The target is a glycosyl transferase family 3 domain-containing protein from an Actinomycetota bacterium.

Target sequence: MDRQVIGVSDPRVAPTVVGVLAARGAARAMVVTGSDGMDELTTTGPSTLHELRDGKVTTRQFDPAEVGLTPVEPAAIAGGDAAANAAIAERVLGGELGPHRDIVCLNAAAGLVVSGLVDDLVAGVESARASIDSGAARGALDRLVAVCAELAQ

Starting minibinder: SEEEKRELAEKLFERLREEFKEDDAGFSAAFIIYYIASKYQAVIEGLGKEELEALRRFIQEFLS

Structure prediction before any mutation:
Amino acid sequence: MDRQVIGVSDPRVAPTVVGVLAARGAARAMVVTGSDGMDELTTTGPSTLHELRDGKVTTRQFDPAEVGLTPVEPAAIAGGDAAANAAIAERVLGGELGPHRDIVCLNAAAGLVVSGLVDDLVAGVESARASIDSGAARGALDRLVAVCAELAQ
Amino acid sequence: SEEEKRELAEKLFERLREEFKEDDAGFSAAFIIYYIASKYQAVIEGLGKEELEALRRFIQEFLS
Repeated sequence: MDRQVIGVSDPRVAPTVVGVLAARGAARAMVVTGSDGMDELTTTGPSTLHELRDGKVTTRQFDPAEVGLTPVEPAAIAGGDAAANAAIAERVLGGELGPHRDIVCLNAAAGLVVSGLVDDLVAGVESARASIDSGAARGALDRLVAVCAELAQ
Repeated sequence: SEEEKRELAEKLFERLREEFKEDDAGFSAAFIIYYIASKYQAVIEGLGKEELEALRRFIQEFLS
């Protein structure tokens, strides 16, 4: 079964992308375009969401308010140099609240929706938050690192 | 060698499938880690190029 999340920065292309997936019999897909030109679900404003489910394509605007978020300025979700980005990653995995956590959880939620583990983005964001807050995401990273070290021997 | 790298990637991929079997926390963790690495181009301690590729492949194969 083909299941995908695809970000497209050009909104004129997104309907064609999801239409092709539907014609090819994909099980689930989500094609997303941020209103700010991001090829992701953005938190600076709404995103256009094309969802393929049960052979049907629906298109709607997704507003961050649906998951309890207030729009942020683009600078709030910007990365930095390698050291700054590593610090951002550690803080998000450690449970620090803020705009980086929010956009991470939102886009992880899209993956959970297309996988079939949750029914919608609200449930997906709650699941992503729970993974971070319980320590499960941090623990999973630690196990991944340990497995990689073991196999590299 | 390229053959040894390929074998390690396959072993890592299979271990990821076992460790992160379908549940909300496991898949949330996989998506979160991959998304952070991709978006922030972050060097996460202990997670190099081969590990990120195995994780990307895990996510894609799971979603296939």

All structures and binding outcomes here come from computation, and none is an experimental measurement.

## Mutant 1

Would I regret ordering K11->R with L63->I? Not really; predicted binding is about unchanged. In the binder's first helix, R11 rests on target L151 as lysine did. Near the C-terminus, I63 keeps leucine's contacts with target R3 and S115 and adds a backbone hydrogen bond to R3. Both substitutions largely preserve the chemistry, and the starting design remains the baseline.

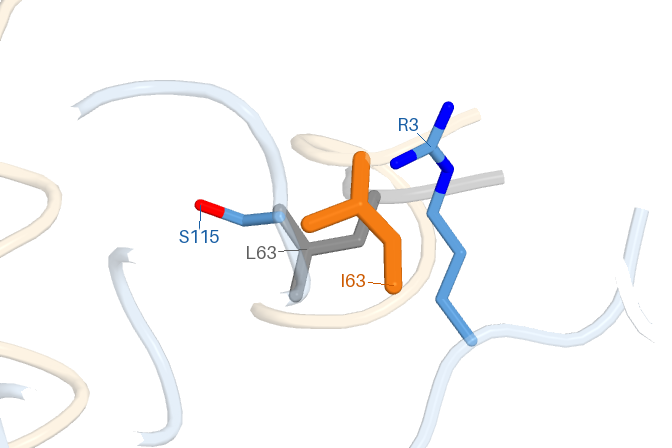
L63->I beside target R3 and S115, with the old binder laid onto the new pose, the old side chain gray, the new one orange and target residues blue. Only one of the repeated predictions is pictured each time, with dashes for its possible hydrogen bonds; the text follows the consensus of the predictions, so the two can differ.

## Mutant 2

How does F31->M with Y35->I compare with the baseline? It is predicted to outperform it. Both sit in the second helix. M31 trades phenylalanine's contact with target L112 for A108, keeping G111. I35 gives up tyrosine's hydrogen bond to target E40, keeps V104 and N107, and also reaches A108.

Slimmer side chains may let the helix settle better against the target's small alanine and glycine, and binder D24 and F27 do gain contacts nearby. Neither substitution can be credited alone, and both enter the baseline.

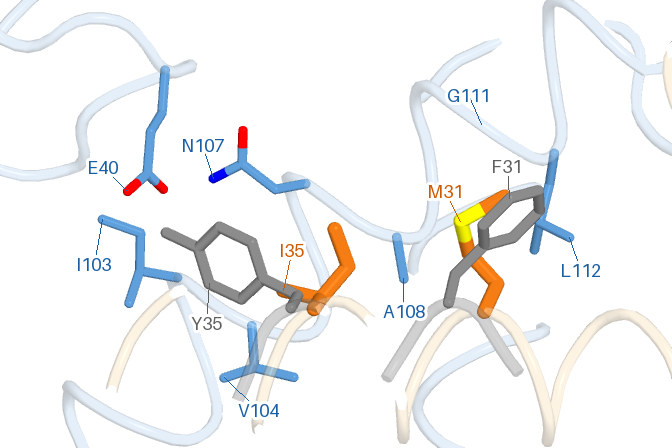
Y35->I and F31->M with target E40, V104, N107, A108, G111 and L112.

## Mutant 3

Would S28->M with A42->L bind more weakly or more strongly? Probably neither; the prediction is roughly equal. M28, in the second helix, lies against target L112 and S127, which serine only grazed. In the following loop, L42 extends from target N85 to A86 and A89. The added contact brings no net gain, so the baseline stays.

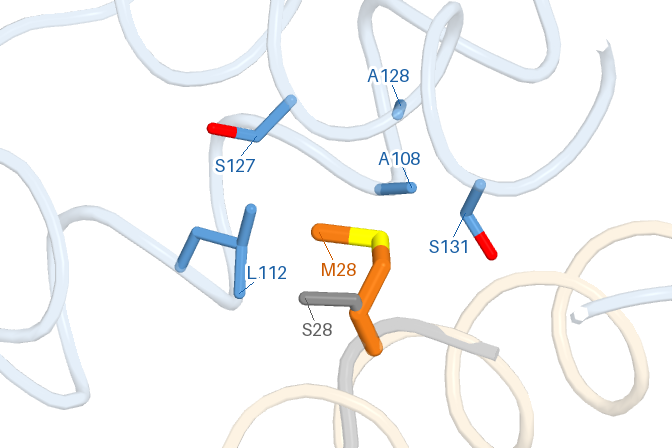
S28->M near target L112, S127 and S131.

## Mutant 4

Is L63->M an upgrade? Yes, a predicted upgrade. Methionine keeps target R3 and S115, loses V114 and forms a backbone hydrogen bond to R3, while binder L47 gains target L141. Isoleucine made the same bond in mutant 1 without a gain, so the bond is an incomplete explanation. A flexible, unbranched side chain may simply fit this edge better. M63 is carried forward.

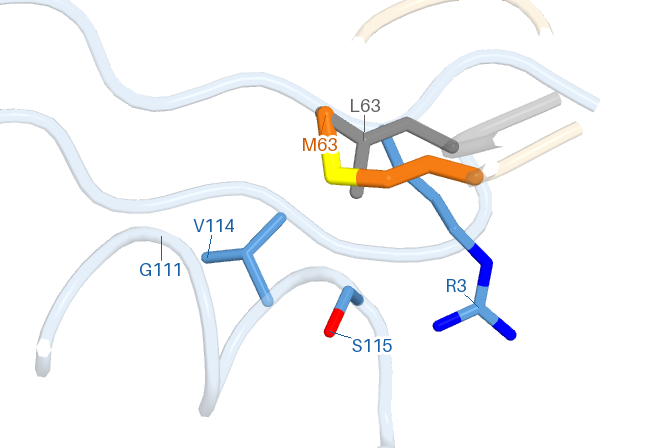
L63->M beside target R3, V114 and S115.

## Mutant 5

Does I32->V leave the target more firmly bound? No, less firmly, according to the model. Valine meets the same target residues from the second helix, A128, I132 and A137, but is one carbon shorter and may fill this nonpolar hollow less well. Binder A29 also loses target A137, and F27 loses L117. The baseline keeps I32.

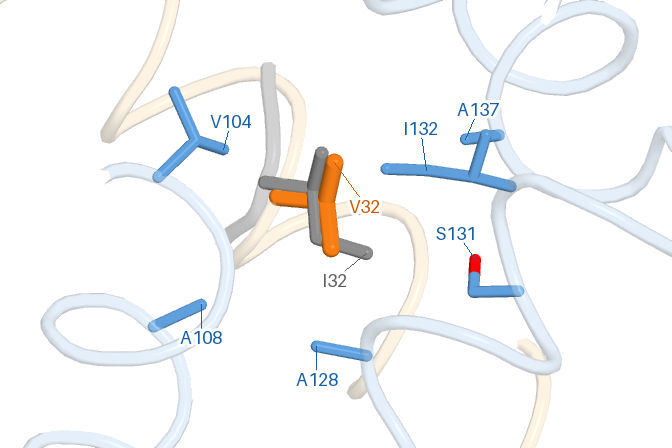
I32->V among target A128, I132 and A137.

## Mutant 6

Would I regret ordering R15->T together with I32->V? Probably; predicted binding gets worse. T15, in the first helix, still touches target V147 but cannot make arginine's salt bridge to E150. V32 again keeps isoleucine's partners. Since valine alone already hurts this baseline, the cost of the lost bridge is unclear. Neither substitution is kept.

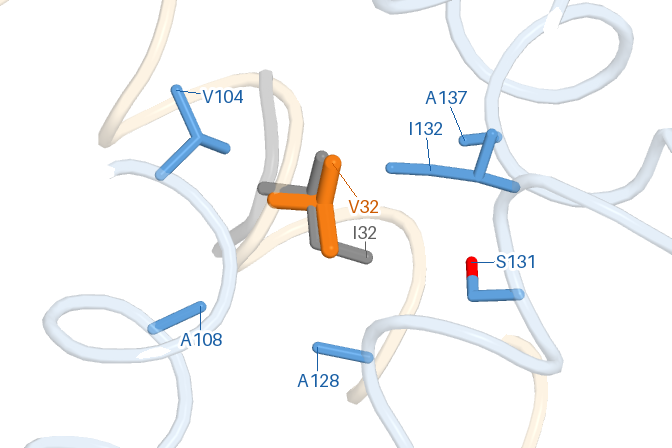
I32->V with target A128, I132 and A137 around it.

## Mutant 7

How does A42->L with E45->N measure up? It is expected to underperform the baseline. Both lie in the loop after the second helix. L42 loses alanine's contact with target N85 and only brushes A86 and A89, while position 45 hardly reaches V145 with either side chain. Binder A29, I33 and I36 each lose a contact, suggesting a shifted helix. L42 also appeared in the neutral mutant 3, so the blame is uncertain. The baseline stands.

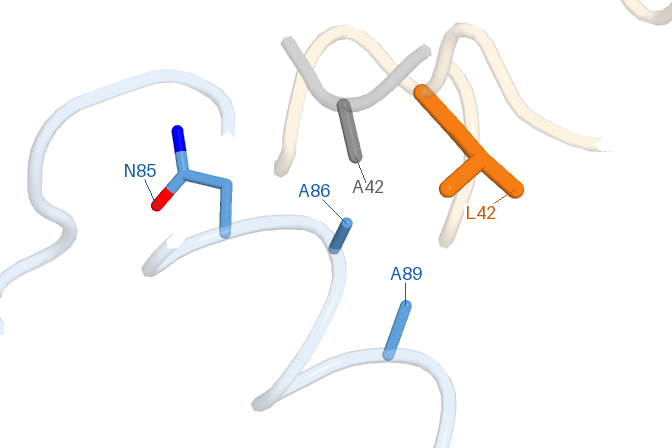
A42->L near target N85, A86 and A89.

## Mutant 8

Would I33->L with Q60->E bind more weakly or more strongly? More weakly, the model predicts. L33, in the second helix, retains target A140 and L141 and adds L93. In the third helix, E60 touches target M1, whereas glutamine skimmed R3 and Q4. These contacts do not explain the decline, and both substitutions are dropped.

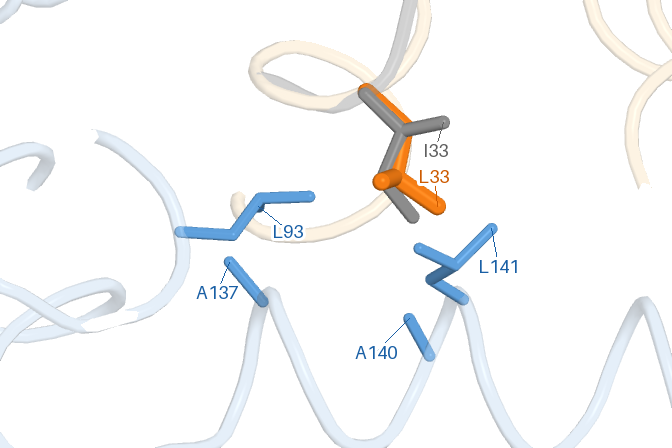
I33->L among target L93, A140 and L141.

## Mutant 9

Is R15->A with F27->W an upgrade? No, a predicted downgrade. A15 keeps target V147 but forfeits the salt bridge to E150. In the second helix, F27 spanned target L112, S115 and L117, but W27 holds only L117, which binder D24 now loses. The larger ring may not fit, though either substitution could be responsible. The baseline is unchanged.

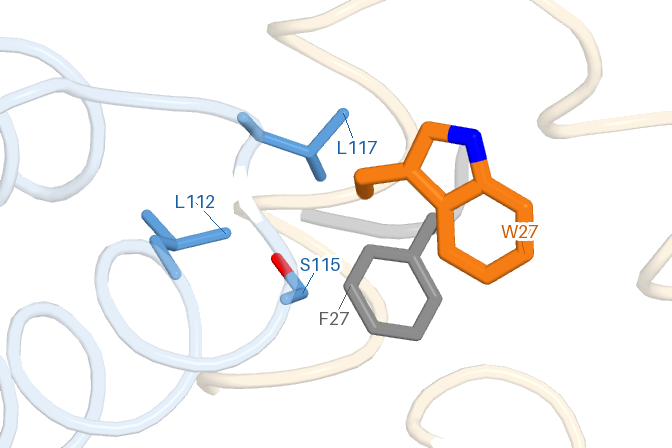
F27->W beside target L112, S115 and L117.

## Mutant 10

Do A30->F and K39->R leave the target more firmly bound? Yes, far more firmly in the prediction. Both are in the second helix. A30 had no lasting contact, whereas F30 lies across target A140 and L144, plausibly filling an empty hydrophobic space. R39 keeps lysine's salt bridge to target E40 and its contact with I103, while pressing against E40 and hydrogen bonding to the backbone of I77. The pair shares the credit and joins the baseline.

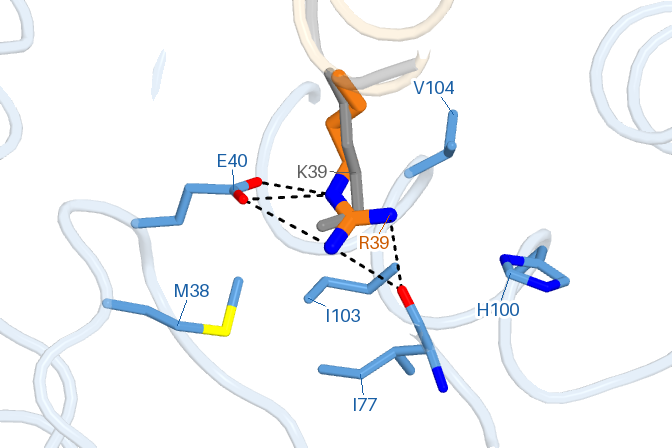
K39->R with target E40, I77 and I103.

## Mutant 11

Would I regret ordering R39->Y? Not really; modelled binding stays about level. Tyrosine loses the salt bridge to target E40, but keeps I103 and the hydrogen bond to the I77 backbone, and adds M38. A positive charge therefore seems dispensable when a long side chain can still pack and donate that bond. The baseline retains R39.

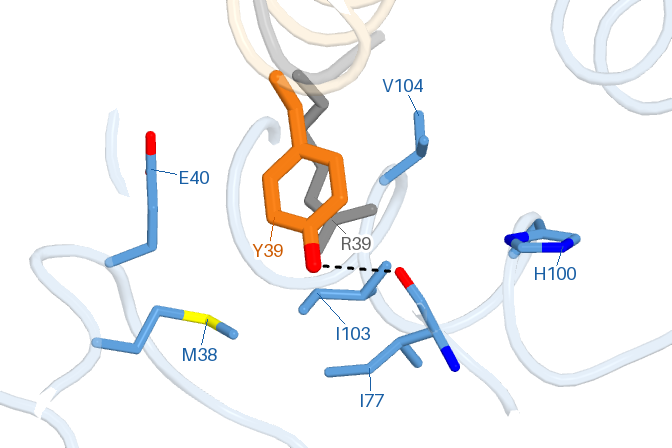
R39->Y near target M38, E40, I77 and I103.

## Mutant 12

How does S28->I with I44->S fare against the baseline? It is predicted to outperform it. I28 nestles against target L112, L117 and S127, which serine scarcely reached. In the loop, S44 gives up isoleucine's contact with target L141 and just grazes V145.

Covering the two leucines is a plausible benefit. However, methionine at 28 gave no net gain in mutant 3, so shape may matter, or S44 may contribute. Both substitutions are carried forward.

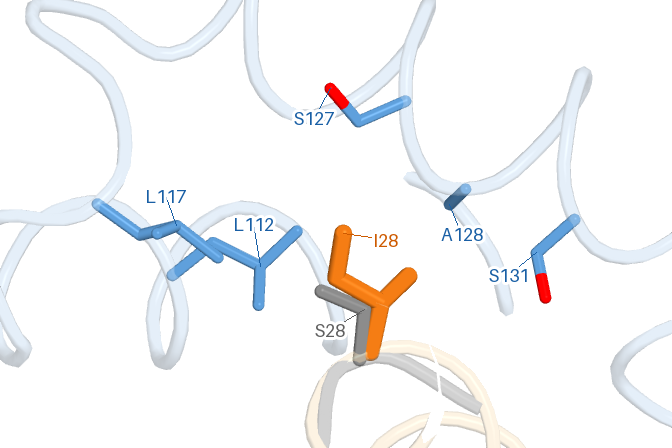
S28->I against target L112, L117 and S127.

## Mutant 13

On this baseline, would I32->V bind more weakly or more strongly? Probably neither; the two are computed to be roughly equal. Valine keeps target A128 and I132 but loses A137. The substitution that hurt earlier is now tolerated, perhaps because newer neighbors such as binder I28 and F30 steady the helix. With nothing gained, I32 stays.

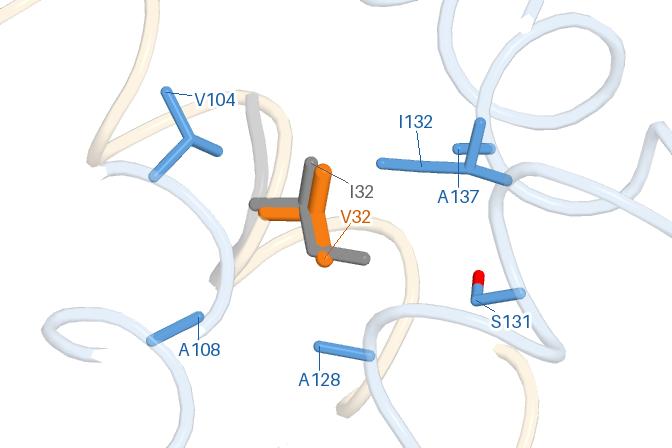
I32->V next to target A128, I132 and A137.

## Mutant 14

Is K49->E an upgrade? No, more of a sidegrade in the prediction. Neither side chain makes a stable target contact from this spot in the third helix, which probably explains why reversing the charge matters so little. The baseline keeps K49.

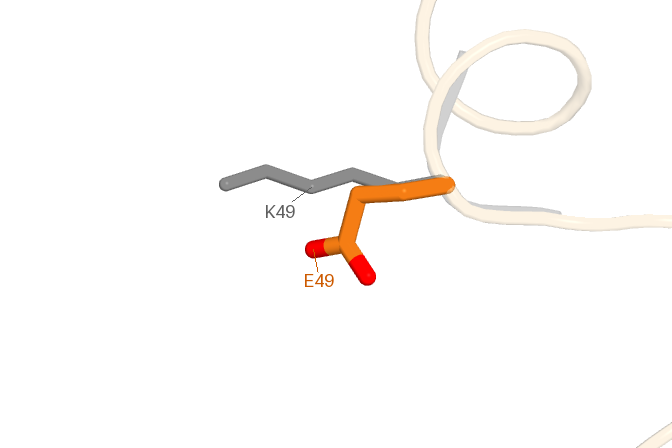
K49->E, with no target residue close enough to draw.

## Mutant 15

Do Q41->G and I59->V leave the target more firmly bound? No, about as firmly, the model says. Position 41 in the loop and position 59 in the third helix lack persistent target contacts before and after. Binder F20 loses target R143, and M63 loses its backbone bond to R3, at no apparent cost. Neither substitution is adopted.

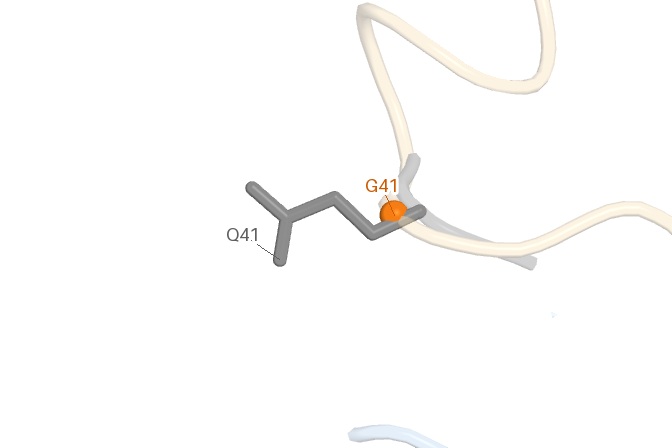
Q41->G, with no target residue near enough to show.

## Mutant 16

Would I regret ordering A29->I with F30->I? Very probably; predicted binding gets far worse. I29 spreads from target A137 onto A136 and A140, but I30 loses the ring's hold on A140 and hardly reaches L144. In the first helix, binder L12 loses target L144 and V147, and L8 loses A152.

Removing the ring may reopen a gap, while extra bulk at 29 may wedge the helices apart. The two effects cannot be separated, and the baseline stands.

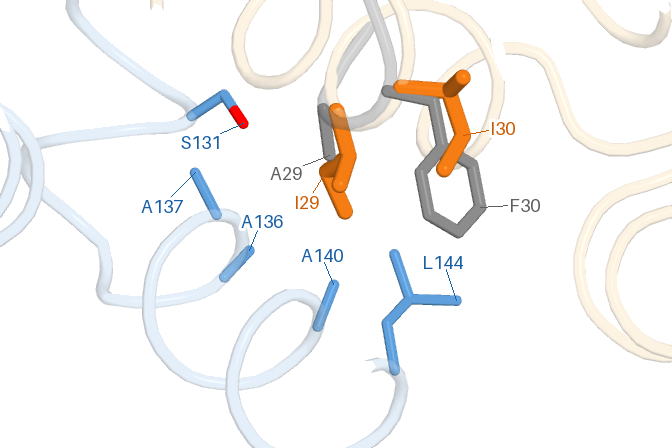
A29->I and F30->I facing target A136, A137, A140 and L144.

## What the target wants

The best design is mutant 12, which carries S28->I, A30->F, F31->M, Y35->I, K39->R, I44->S and L63->M. It is predicted to bind far better than the start, with a confidently modelled interface.

Final sequence: SEEEKRELAEKLFERLREEFKEDDAGFIAFMIIYIIASRYQAVSEGLGKEELEALRRFIQEFMS

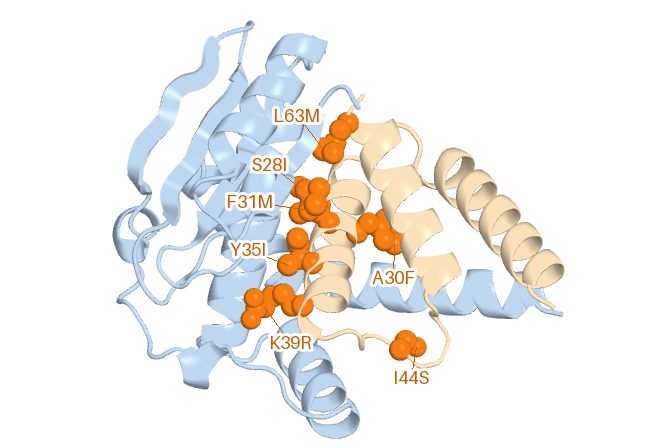
The whole final complex, with the target pale blue, the binder pale orange and side chains that differ from the start as orange spheres.

The predictions favor a largely hydrophobic second helix, sized to the target's surface. That means phenylalanine at binder 30 over target A140 and L144, aliphatic side chains at 31 and 35 around A108, and isoleucines at 28 against L112 and L117 and at 32 against I132. Most of these arrived in pairs, so their individual worth is inferred. Binder I33, I36 and Y40 complete this face.

At binder 39, arginine and tyrosine serve about equally, both reaching the backbone of target I77. Methionine is favored at 63. The first helix lays leucines along target L144 to A152, flanked by salt bridges from binder R15 to target E150 and binder E19 to target R143.

The predictions argue against pairing a bulkier 29 with loss of the ring at 30, and suggest caution with tryptophan at 27, leucine at 33, valine at 32 or removal of R15. The substitutions tried away from the interface, at 41, 49 and 59, offer no predicted gain.